User: The target is an invasion associated locus B family protein from Hyphomicrobiales.

Target sequence: MFTRKFAPALVFVAFGAGIAHAEVPVRIDQFDHWGAYSYKSGDSVSCYVLSRPVAQQPASVDHGDNFFIVSRLSPSDKLVPEAAMGYDLKDGTQMTAAVGDKTFPMFTKDRHGWVRDETQEPSMIRAMKGGAQLELQATSRRGTATSYSYSLSGITAALKRIETCK

Starting binder: MSEKELIKEFYDELEKAYKELKEKGYYKELTEEFEKLLNKYIEKANSKYDKHLIEQIFIAFLAYIQLLKEKNKEKKQ

All structures and binding effects discussed here are predicted, not measured.

What does Y27F do in the binder's second helix?

Reply: Predicted affinity decreases. Binder Tyr27 only grazes target Val24, and with phenylalanine there is no reliable pose to inspect. The missing hydroxyl may matter, but the contacts do not show how. The starting design remains the incumbent.

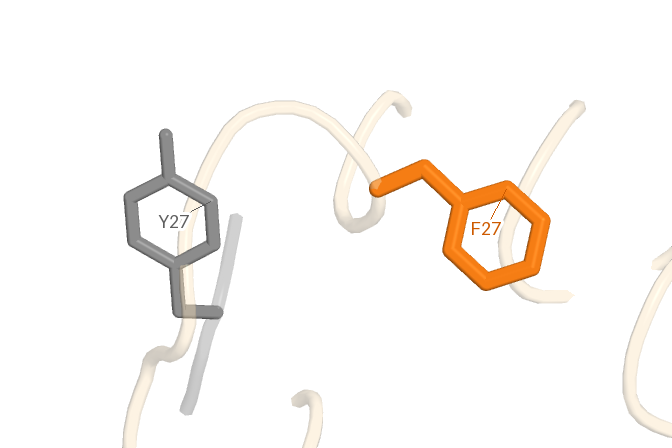
Y27F laid onto the earlier pose, with the old side chain gray and the new one orange; target residues, blue in close-ups, are too distant to be drawn here. Only one of the repeated predictions is pictured each time, with dashes for its possible hydrogen bonds; the discussion ignores those that don't recur across predictions.

User: What about A63R, in the third helix?

Reply: This edit is computed to be unfavorable and is dropped. Binder Ala63 rests against target Phe67, whereas the arginine mutant cannot be placed with confidence. A long, charged side chain probably fits poorly where a methyl group meets an aromatic ring.

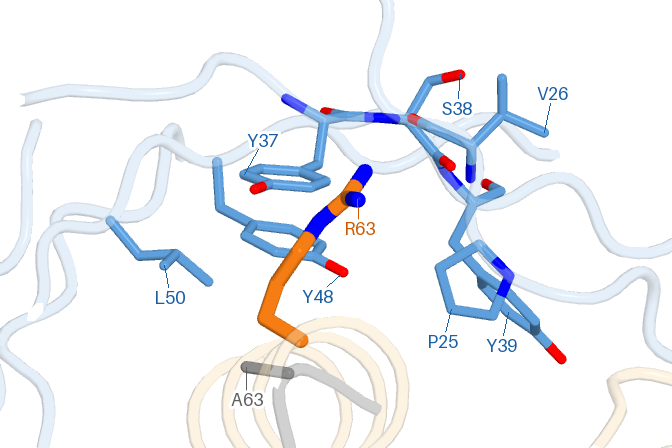
A63R laid onto the earlier pose, with target residues including Tyr37, Tyr39, Tyr48 and Leu50.

User: And Q56R together with E70D?

Reply: Predicted affinity is essentially unchanged, so the incumbent stays. In the third helix, Gln56 skims target Val80, Glu82 and Trp114, while Arg56 lies against Val80 and Trp114 and forms salt bridges with Glu118 and Glu121. Shortening binder Glu70 to aspartate removes a faint contact with target Arg27. The edits might offset each other, or the salt bridges may barely repay the cost of shedding water.

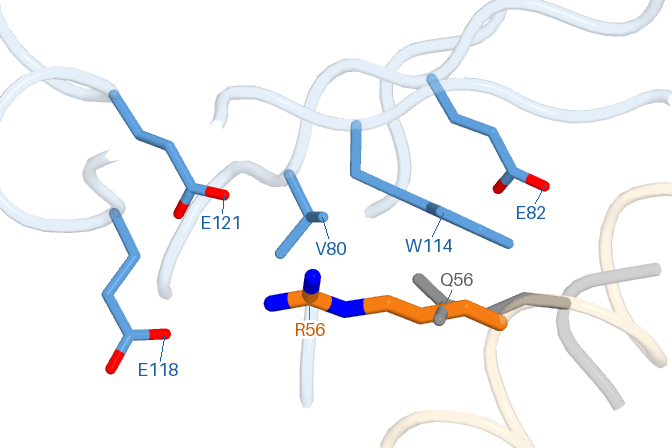
Q56R with target Val80, Glu82, Trp114, Glu118 and Glu121.

User: How does H52F fare?

Reply: Predicted affinity increases, and this mutant becomes the incumbent. His52, in the third helix, touches target Leu73 in a loop; Phe52 instead settles against Val80 and Trp114 on the strands. A nonpolar ring plausibly suits that hydrophobic patch better than a polar imidazole. Binder Tyr49 also gains contact with target Phe107, and Gln56 hydrogen-bonds to target Ser71, although binder Tyr11 loses its hydrogen bonds to His112 and the Arg111 backbone.

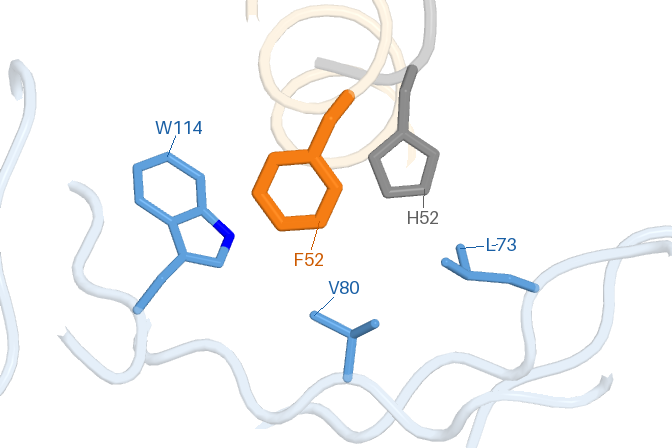
H52F with target Leu73, Val80 and Trp114.

User: What happens with L62F, further along that helix?

Reply: Predicted affinity decreases sharply, and leucine is retained. Binder Leu62 nestles against target Pro25, Tyr39 and Tyr48. Phe62 keeps Pro25 and reaches Val24 but leaves both tyrosines. The binder shifts, and its Thr31 also loses Tyr39, suggesting that the rigid ring cannot fit the space leucine fills.

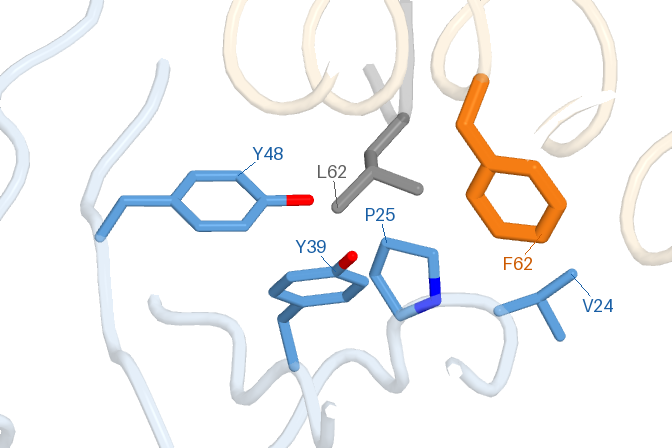
L62F with target Val24, Pro25, Tyr39 and Tyr48.

User: Does E32Q change anything?

Reply: It is computed to be neutral and is not kept. Glu32, in the second helix, brushes target Ala22, and Gln32 brushes Ala20 and Ala22. Charge seems to matter little at this peripheral spot.

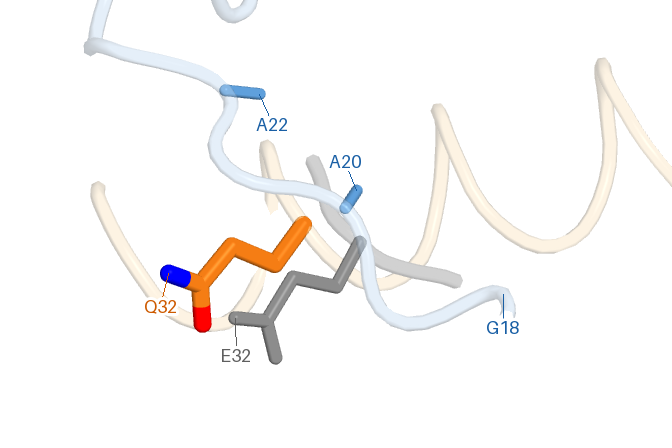
E32Q with target Gly18, Ala20 and Ala22.

User: What is the effect of Y49K?

Reply: The edit is computed to be favorable and joins Phe52 in the incumbent. Tyr49, in the third helix, leans on target Phe107, while Lys49 has no lasting partner on the target. Elsewhere, binder Thr31 gains contact with target Ala22, and Ile59 with Leu73. The binder may seat better without the tyrosine, but the local contacts do not explain the gain.

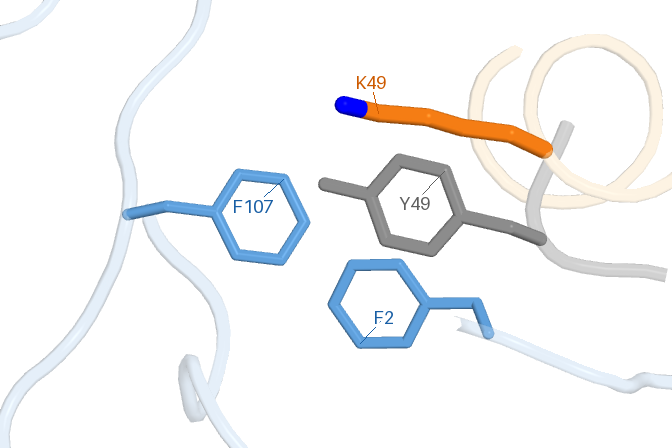
Y49K with target Phe2 and Phe107.

User: And F58H?

Reply: Predicted affinity holds about level, so Phe58 stays. Either ring at this third-helix position lies against target Tyr39, though binder Ile59 loses Leu73 in the mutant. The site appears to accept a smaller, more polar ring.

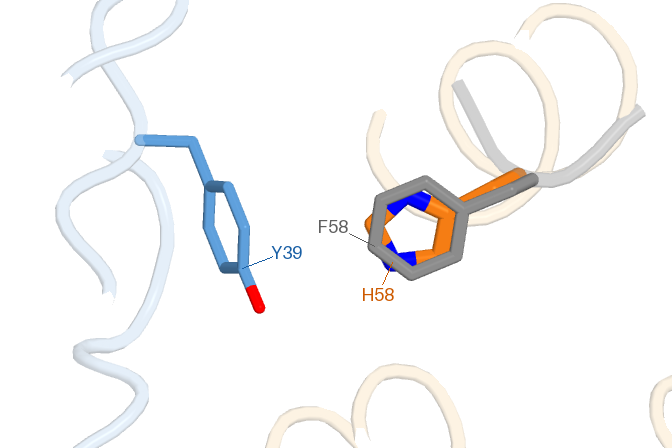
F58H with target Tyr39.

User: How about K48I?

Reply: Here predicted affinity decreases, leaving the incumbent in place. Neither Lys48 nor Ile48, early in the third helix, makes a persistent target contact. The mutant even adds hydrogen bonds from binder Glu35 and Lys69 to the target backbone at Ala22 and Pro25, respectively, so contacts do not account for the decline. Isoleucine, branched close to the backbone, may suit the helix less well.

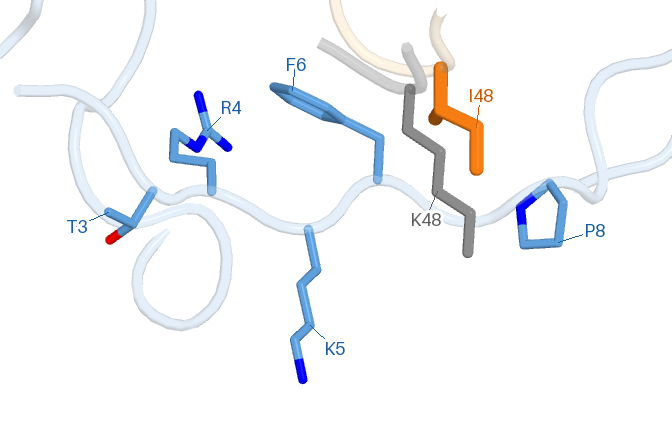
K48I with target Thr3, Arg4, Lys5, Phe6 and Pro8.

User: What comes of combining E35Q and Y64R?

Reply: The pair is computed to make little difference, and neither edit is adopted here. In the second helix, Gln35 preserves the contact with target Ala22 and the hydrogen bonds to Tyr39 and Ser41, so those bonds apparently need no negative charge. In the third, Arg64 rests on target Phe67 as Tyr64 does, but brings positive charge near target Arg111. New contacts, binder Ile57 with His112 and Leu67 with Arg52, may compensate.

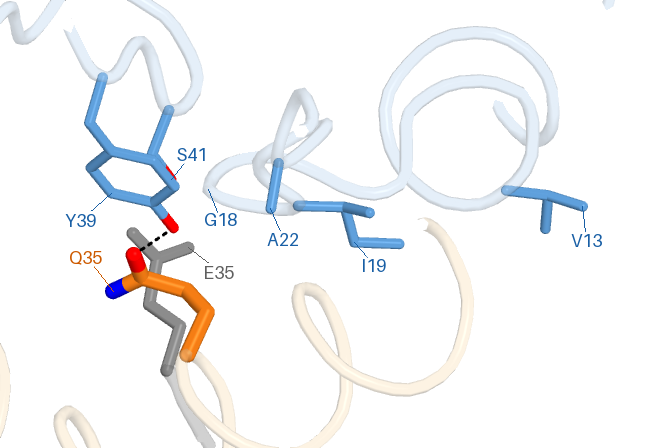
E35Q with target residues including Ala22, Tyr39 and Ser41.

User: And I7D with A63Y?

Reply: This mutant is computed to be strongly unfavorable and is discarded. In the first helix, Asp7 keeps the contact that Ile7 has with target Lys109 and adds a salt bridge to it, but sits near the similarly charged Asp110. Binder Ala63 now touches target Tyr48 and Phe67, whereas Tyr63 trades Tyr48 for Leu50. Crowding at 63 would agree with the A63R result, though either edit could contribute.

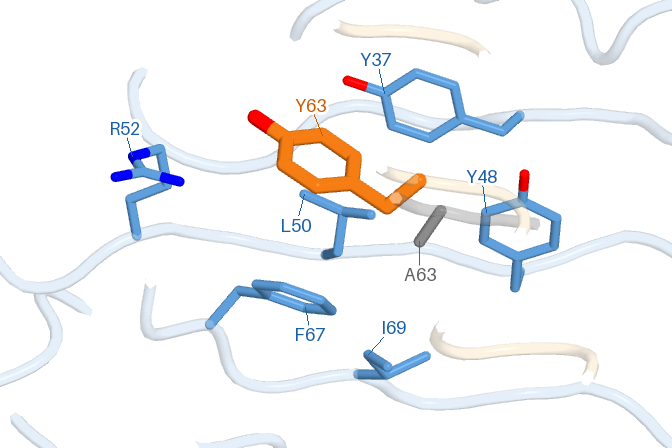
A63Y with target residues including Tyr48, Leu50 and Phe67.

User: What does F52P do?

Reply: Predicted affinity decreases steeply, so Phe52 remains. Proline gives up the ring's contacts with target Val80 and Trp114 and finds no stable replacement, while binder Gln56 switches its hydrogen bond from Ser71 to Trp114. Proline may also distort the helix. Together with H52F, this suggests the patch favors a large nonpolar side chain.

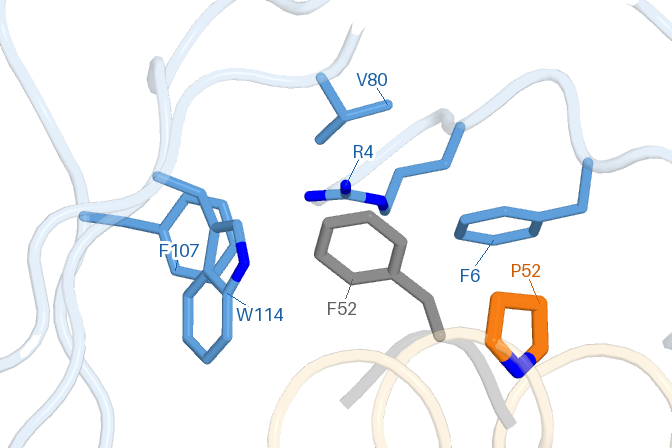
F52P with target residues including Val80, Phe107 and Trp114.

User: How do K4D and Q66A behave together?

Reply: There is no appreciable change in predicted affinity, and both are set aside. Near the binder's amino terminus, Lys4 hardly reaches target Lys109, whereas Asp4 forms a salt bridge with it. In the third helix, Gln66 touches target Pro25 and Tyr37, and Ala66 retains only Tyr37. A gain and a loss may cancel, or both may be minor.

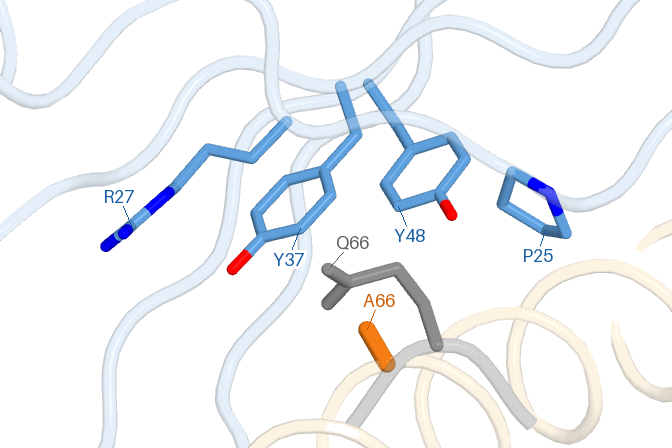
Q66A with target Pro25, Arg27, Tyr37 and Tyr48.

User: What about Y11H paired with E35Q?

Reply: Predicted affinity increases, and both edits enter the incumbent. In the first helix, His11 lies along the target's Asp110 and Arg111 loop as Tyr11 does, but hydrogen-bonds to His112 instead of Arg111. Gln35 again keeps Ala22, Tyr39 and Ser41. Binder Ile57 also gains contact with His112, and Gln66 bonds to the target's Pro25 backbone. The smaller ring may fit the loop better, but neither edit appears alone, so the credit belongs to the pair.

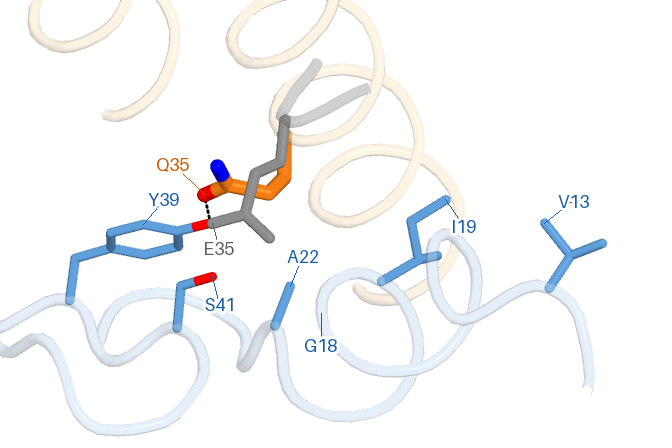
E35Q with target residues including Ala22, Tyr39 and Ser41.

User: And L67V?

Reply: It is computed to be unfavorable and is not carried forward. Leucine and valine at this third-helix position both touch target Asp65 and Phe67. Farther away, some contacts form, while binder Ile7, His11 and Tyr27 lose their packing against Lys109, Arg111 and Val24, respectively. Valine's shorter reach and lower helix propensity may alter how the binder sits.

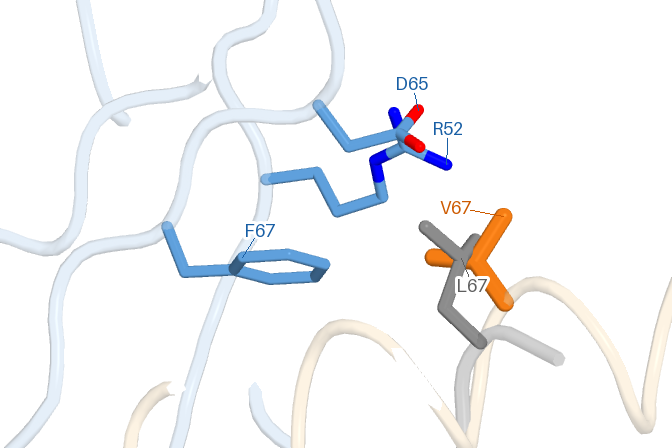
L67V with target Arg52, Asp65 and Phe67.

User: Which design is best overall?

Reply: It is the one carrying H52F, Y49K, Y11H and E35Q. Its predicted affinity is far above that of the start, and its interface is modelled with confidence.

Final binder: MSEKELIKEFHDELEKAYKELKEKGYYKELTEEFQKLLNKYIEKANSKKDKFLIEQIFIAFLAYIQLLKEKNKEKKQ

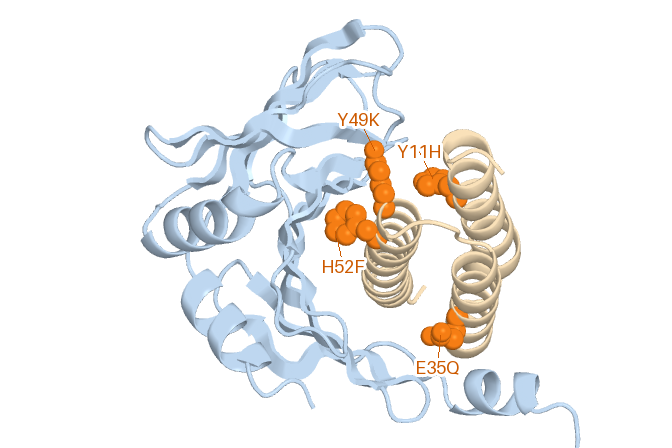
The final complex, with the target pale blue, the binder pale orange and side chains that differ from the start as orange spheres.

User: What does this target want from a binder?

Reply: The predictions favor a third helix with closely fitted nonpolar side chains against the target's strands. That means phenylalanine at binder position 52 for Val80 and Trp114, leucine at 62 for Pro25, Tyr39 and Tyr48, a small alanine at 63 for Phe67, and leucine at 67 for Asp65 and Phe67. Position 58 accepts either phenylalanine or histidine against Tyr39.

Around that core, they favor polar partners: binder His11 for target His112 together with Gln35 for Tyr39 and Ser41. Binder Gln56 bonds to Ser71, while Glu15 and Lys71 pair with target Arg111 and Asp65. Tyr27, Lys48 and Lys49 are also preferred over the alternatives tried, for reasons the contacts leave unclear.

The modelled results argue against extra bulk at 62 or 63, proline at 52 and valine at 67. They also give little reason to pursue extra salt bridges, since the mutants adding them at 4, 7 or 56, each alongside another edit, show no predicted gain.